Target: HypC/HybG/HupF family hydrogenase formation chaperone

Target sequence: MCLAIPAKILEVNGDVAKVDFGQGVAREVNVMLVNAKVGEYVLVHAGYAIEKLDQKAAEESLNTWREVLEQT

Starting minibinder sequence: HEELIERFREVVEEAKDLLPPHVIRLFYSTFKSLERLLERAGELGDPEIYENAIEDLEAIIELLAKLVEKKKKKNQ

Co-folded model of the target and the binder:
């Protein structure tokens, strides 16, 4: 299930960033669609960062996704 | 993708009586974000991004529908 999930930018190198989806899971994501910096949060979809999120919105979204996924 | 929008609205309407508001807000905001991606992908002419966004819109609808169905069973 590959939905749009928030992640925190850890490193940026050109159009590729290393992001943290929480729980220490780091993945490479293409950031060509946004202008995101280290420490910022992004919504990730299909290997692309598609929007920037503020920290509070990102944390709330992640918490709600955990609730939803625990129920399914 | 007008069909997907209408189907999402139908499932959300059913979900409003069964699921907490913060869950409804998550699905709605996620759906809207994917809609914006579709529009941008169409402007860019990138079929891979477009098709992936369509697939995830369908997945969002299906997941919400499963939560609704699960909640209905609990209420029986």
């Amino acid at each position: 299930m590959c939905l749009a999930i928030p992640a925190k930018i850890l490193e940026v190198n050109g159009d590729v960033a290393k992001v943290d989806f929480g729980q220490g899971v780091a993945r490479e994501v293409n950031v060509m669609l946004v202008n995101a910096k280290v420490g910022e949060y992004v919504l990730v979809h299909a290997g692309y960062a598609i929007e920037k999120l503020d920290q509070k919105a990102a944390e709330e979204s992640l918490n709600t996704w955990r609730e939803v996924l625990e129920q399914t | 993708h007008e069909e997907l929008i209408e189907r999402f609205r139908e499932v959300v309407e059913e979900a409003k009586d069964l699921l907490p508001p913060h869950v409804i807000r998550l699905f709605y905001s996620t759906f809207k974000s994917l809609e914006r991606l579709l529009e941008r992908a169409g402007e860019l002419g990138d079929p891979e991004i477009y098709e992936n966004a369509i697939e995830d819109l369908e997945a969002i609808i299906e997941l919400l529908a499963k939560l609704v169905e699960k909640k209905k069973k609990k209420n029986q």

The structures and outcomes described here are computed predictions, plausible but not checked by experiment.

## Candidate 1

L26F+R40G+I60L+L63F ranked far lower than the starting design, which remained the incumbent. Binder L26, I60 and L63 had surrounded target W65, while R40 had hydrogen-bonded to the backbone of target L33. The phenylalanines may have crowded the tryptophan, but the candidate could not be placed reliably on the target, so the cause stayed uncertain.

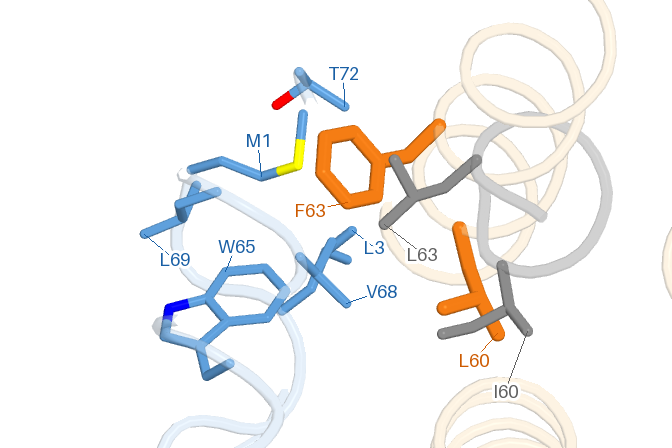
L63F and I60L near target L3, W65, V68 and T72, with old side chains in gray, new ones in orange and target residues in blue. Only one of the repeated predictions is pictured each time, with dashes for its possible hydrogen bonds; the discussion ignores those that don't recur across predictions.

## Candidate 2

V23M+L26S+R40V was predicted to weaken binding and was dropped. In the incumbent, V23 rested against target V68, and L26 against target S61, T64 and W65. A small polar serine would probably cover that helical surface poorly, though no dependable model of the new complex was available to show it.

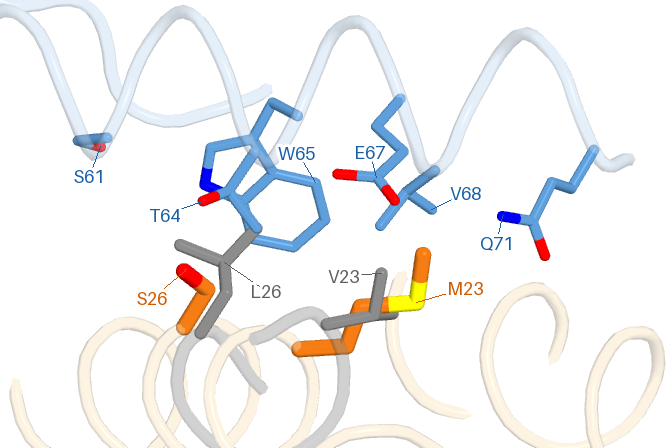
L26S and V23M beside target S61, T64, W65 and V68.

## Candidate 3

D56H+I60L+L67V ranked lower, leaving the starting design in place. Binder D56 had hydrogen-bonded to target H45, I60 had touched target L3 and W65, and L67 had met target V68 and T72. The new binding arrangement was too uncertain to reveal which change mattered.

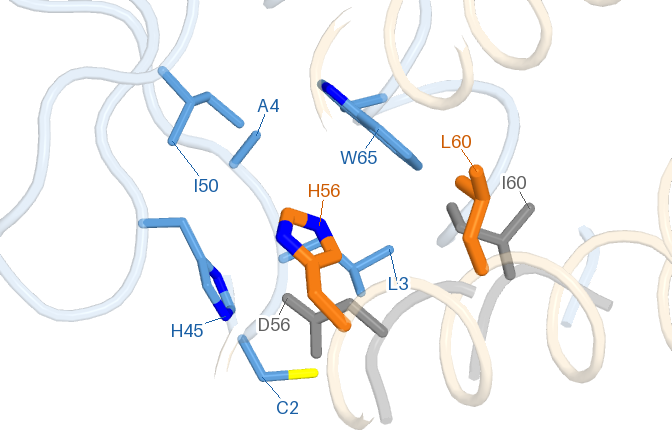
D56H and I60L with target C2, L3, H45 and W65.

## Candidate 4

L37F+N52S+D56S was predicted to bind more tightly and became the incumbent. F37 kept the leucine's contacts with target H45 and I50 and also reached target L33, suggesting that a broad ring suited this largely hydrophobic patch. Binder position 52 traded packing against target A46 for a hydrogen bond to target H45, while position 56 gave up its own bond to that histidine and only grazed the target. No change could be credited alone.

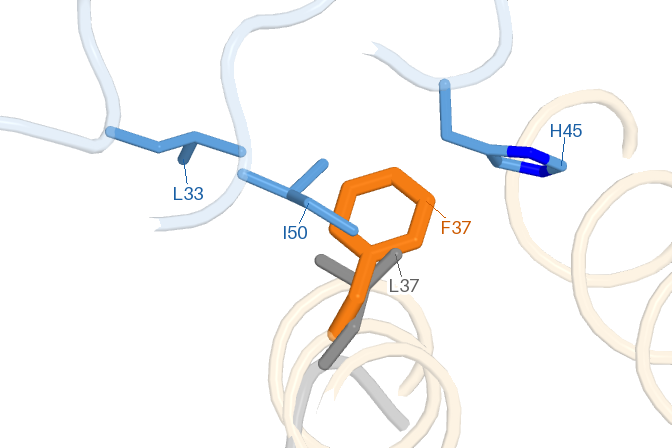
L37F among target L33, H45 and I50.

## Candidate 5

R40I+S52L+E55L+S56N was expected to hurt and was not kept. I40 lost the hydrogen bond to the backbone of target L33, and L52 exchanged the bond to target H45 for contact with target A46; neither aliphatic side chain can form hydrogen bonds. L55 had no lasting partner. N56 did bond to the backbone of target C2, apparently without offsetting the losses.

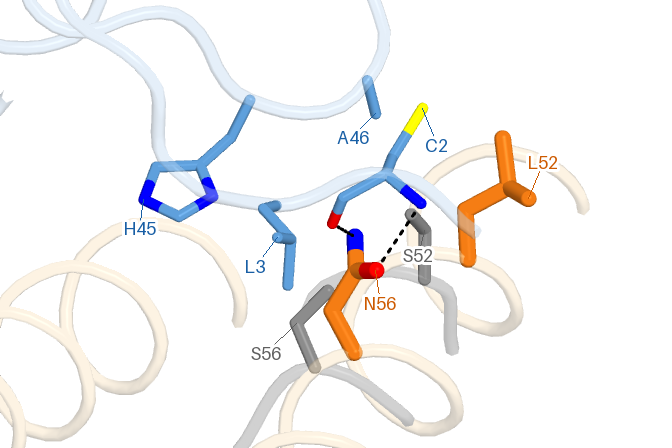
S56N and S52L near target C2, L3, H45 and A46.

## Candidate 6

S29R+S33P+I54A+S56A ranked higher, and all four changes were carried forward. Where S29 had made no sustained contact, R29 lay against target A57 and formed a salt bridge with target E60, which binder R25 now also engaged. P33 replaced a hydrogen bond to target E51 with packing against target L43, I50 and E51. A54 stayed off the interface and A56 at its edge. Charge pairing and added nonpolar contact plausibly outweighed the lost bonds, including that from binder R40 to target L33.

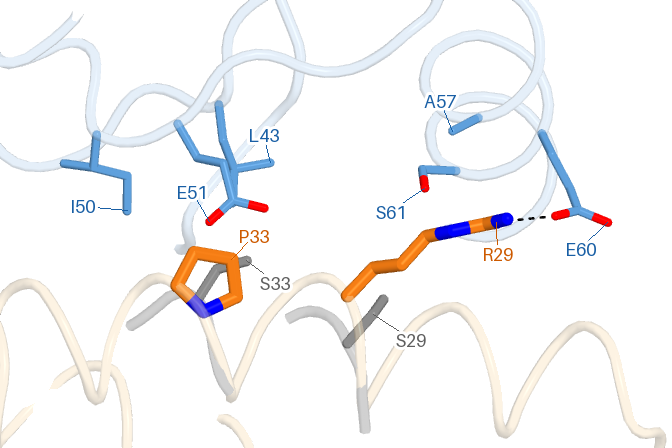
S33P and S29R with target L43, I50, E51, A57 and E60.

## Candidate 7

P33I+L34M+I49H+I60V was predicted to be severely damaging and was discarded. I33 and H49 kept their predecessors' partners, and V60, like the isoleucine, only brushed target L3. M34 lost target I50, binder F37 lost target Y48, and a backbone hydrogen bond between binder S52 and target H45 disappeared. With other contacts gained elsewhere, these shifts did not fully explain so large a fall.

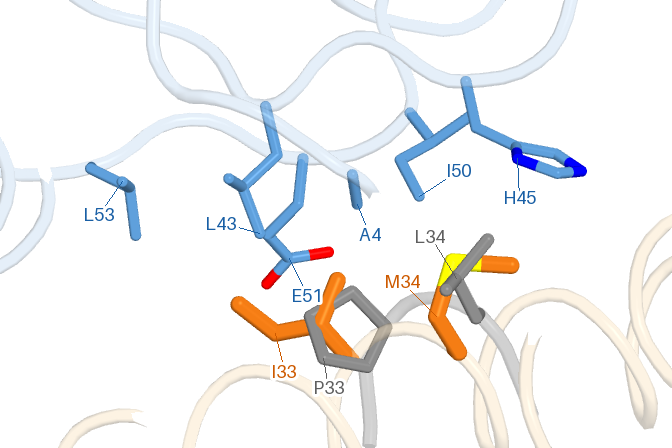
P33I and L34M beside target A4, L43, H45, I50 and E51.

## Candidate 8

I49L+I60L+K66M was predicted to strengthen binding and took over as the incumbent. L49 still lay against target Y48. L60 settled against target L3 and W65, where the isoleucine had barely reached the former, and M66 added contact with target T72. Fuller nonpolar packing probably helped, despite the loss of a backbone hydrogen bond between binder S52 and target H45. I60L had also appeared in candidates 1 and 3, a reminder that a losing combination does not condemn each of its members.

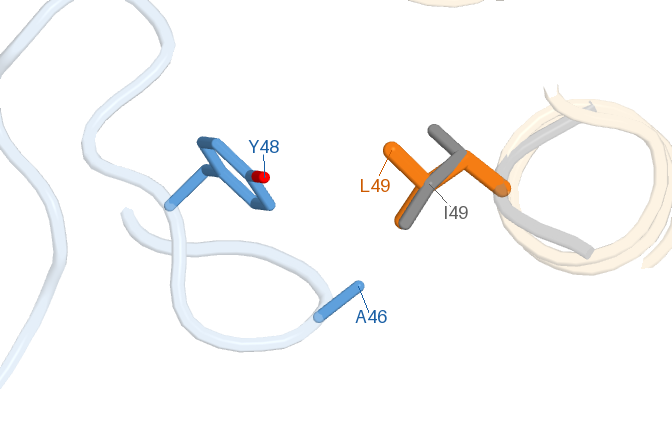
I49L next to target A46 and Y48.

## Candidate 9

With L26I+R29I+L34M, the design ranked far lower, and the incumbent stood. I26 retained the leucine's partners, but I29 lost target A57 and the salt bridge to target E60. Binder R25 lost its bridge too, and M34 no longer touched target A4. Leaving the glutamate without either arginine was a likely cost.

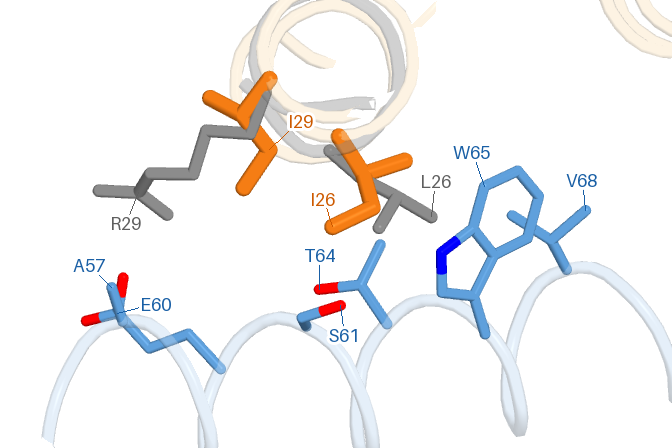
L26I and R29I near target A57, E60, S61, T64 and W65.

## Candidate 10

L26T+L34M+S52T was predicted to bind more weakly and was set aside. T26 kept the old contacts and added a hydrogen bond to target T64, and M34 kept the same neighbors. T52, however, lost the hydrogen bond to target H45. That loss, or the smaller hydrophobic surface at binder position 26, may have outweighed the new bond.

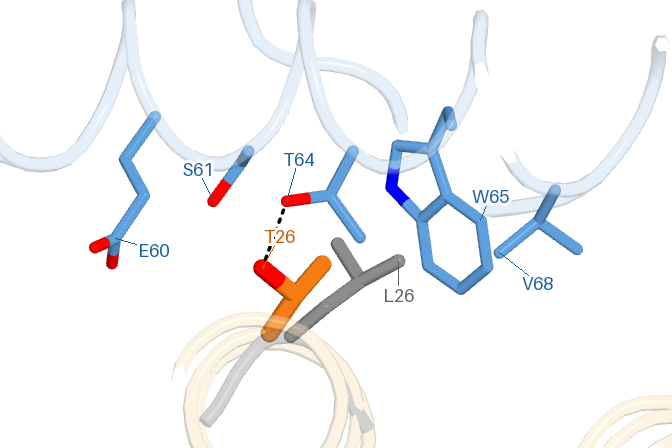
L26T with target S61, T64 and W65.

## Candidate 11

R25N+L26H+F37L+A56L ranked below the incumbent and did not replace it. N25 lost the salt bridge to target E60, while H26 kept the leucine's partners. L37 held on to target I50 but lost target L33, H45 and Y48. L56 gained packing against target M1 through A4 and H45, so filling that space did not seem to compensate for losses elsewhere.

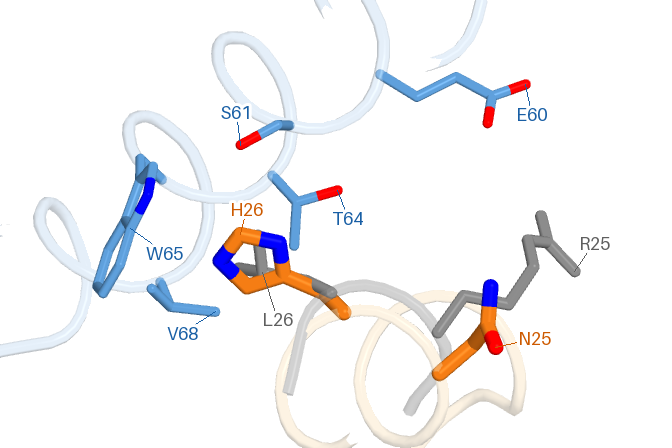
L26H and R25N beside target E60, S61, T64 and W65.

## Candidate 12

I5V+P20R+A41M+K70R was predicted to be advantageous and was adopted. R70 preserved the lysine's hydrogen bond to the backbone of target Q71 and also leaned against that residue. The other three positions had no persistent target contact before or after. Elsewhere, binder H22 gained packing with target E67 and binder T30 with target A4, while F37 lost target Y48. The source of the gain remained unclear.

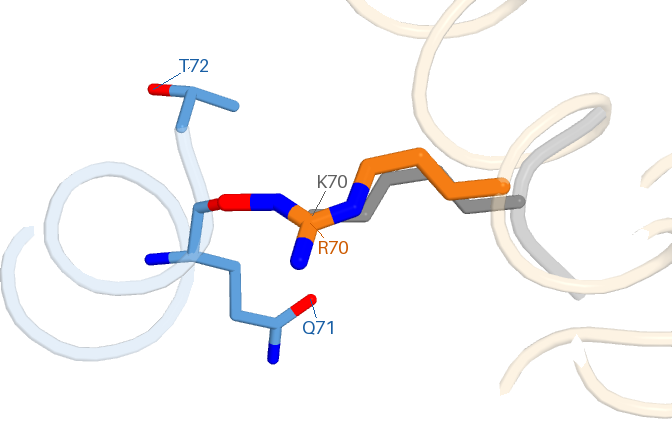
K70R near target Q71 and T72.

## Candidate 13

F37R+R40K+R70H was predicted to weaken binding greatly and was rejected. R37 hydrogen-bonded to the backbones of target L33 and I50 but gave up the ring's contact with target H45. K40 and H70 both fell out of contact, the latter losing the bond to target Q71. A charged side chain was probably a poor substitute for phenylalanine here, and histidine may have been too short at position 70.

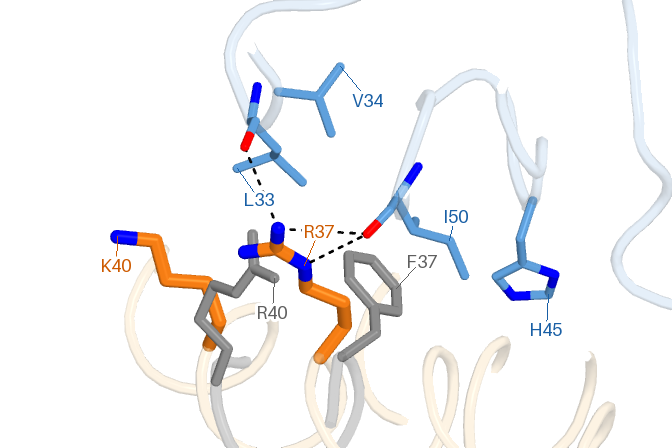
F37R and R40K with target L33, V34, H45 and I50.

## Candidate 14

R20K+Y28R+R70K was predicted to be tolerated, ranking about level with the incumbent, which stayed. Binder positions 20 and 28 remained off the interface. K70 lost the packing against target Q71 but kept the backbone hydrogen bond, suggesting that either long basic side chain could serve.

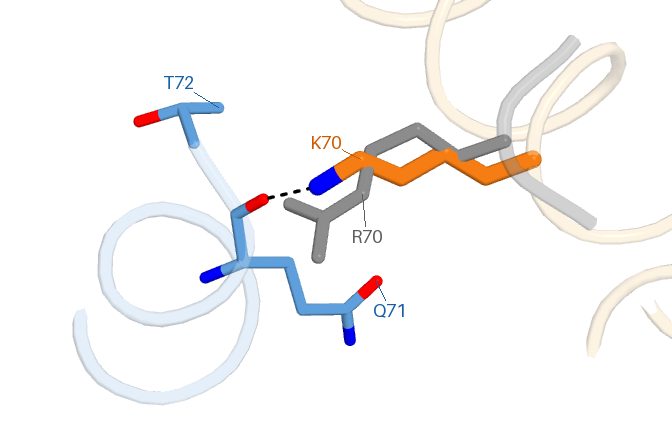
R70K beside target Q71 and T72.

## Candidate 15

K32Y+L38Q+K74A was expected to help and became the incumbent. None of these binder positions touched the target consistently, before or after, so the contacts offered no explanation. An effect on the binder's own helices was possible.

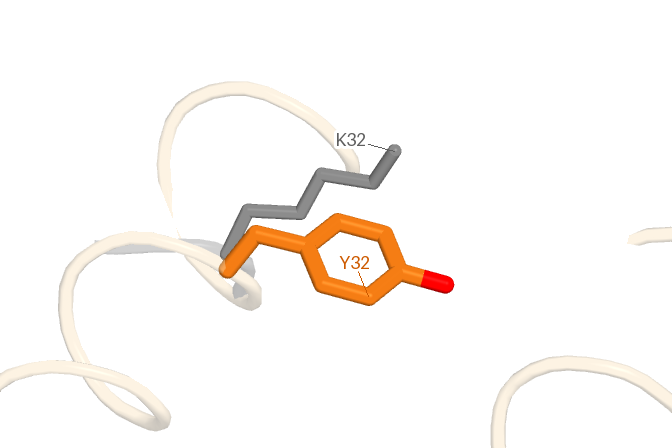
K32Y, with no target residue close enough to be drawn.

## Candidate 16

L26Y+R40M+L49F+E55W ranked far lower and was not retained. Y26 and M40 kept the earlier partners, F49 added target A46, and W55 pressed against target M1. However, binder T30 and L60 both lost target W65, and T30 also lost target A4. The bulkier side chains may have disturbed the fit around the tryptophan.

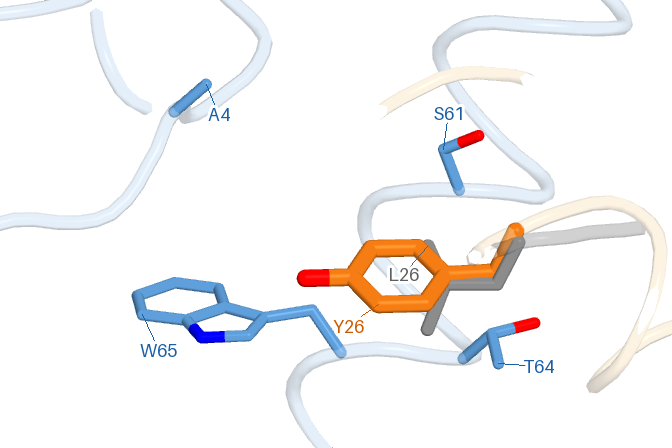
L26Y with target A4, S61, T64 and W65.

## Final design

Candidate 15 was the best overall and ranked far higher than the start, with a confidently predicted interface. It accumulated the changes from candidates 4, 6, 8, 12 and 15.

Final sequence: HEELVERFREVVEEAKDLLRPHVIRLFYRTFYPLERFQERMGELGDPELYESAAEALEALIELLAMLVERKKKANQ

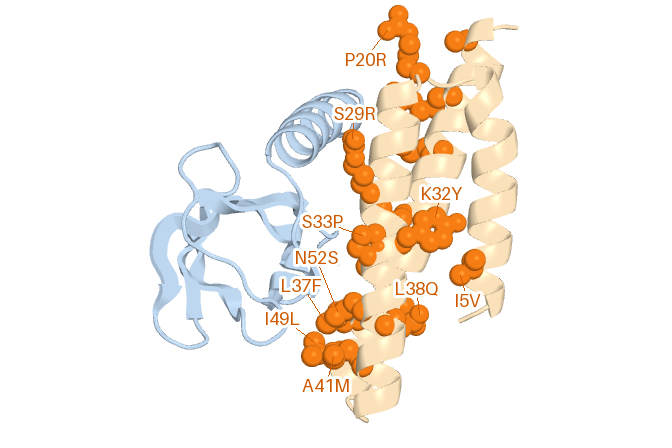
The whole final complex, with the target in pale blue, the binder in pale orange and side chains that differ from the start as orange spheres.

## What the predictions favored

The interface ran along the binder's second and third helices. Because changes always came in groups, each positional preference was an inference.

Around target W65 and V68, the predictions favored leucines at binder positions 26, 60, 63 and 67, supported by T30, with M66 reaching target T72. Across target L43, H45, Y48 and I50, they favored nonpolar binder residues: P33, L34, an aromatic F37 and L49. Nearby, small residues fared best, with serine at 52 bonding to target H45 and alanine at 56.

The favored polar contacts paired binder R25 and R29 with target E60, and a binder arginine or lysine at 70 with the backbone of target Q71. Binder H22 and R36 engaged target E67 and E51 respectively but were never varied.

The predictions disfavored every combination that replaced binder L26 or R40, introduced L34M, removed the F37 ring or broke the salt bridges to target E60. Extra bulk or a new hydrogen bond did not rescue those designs.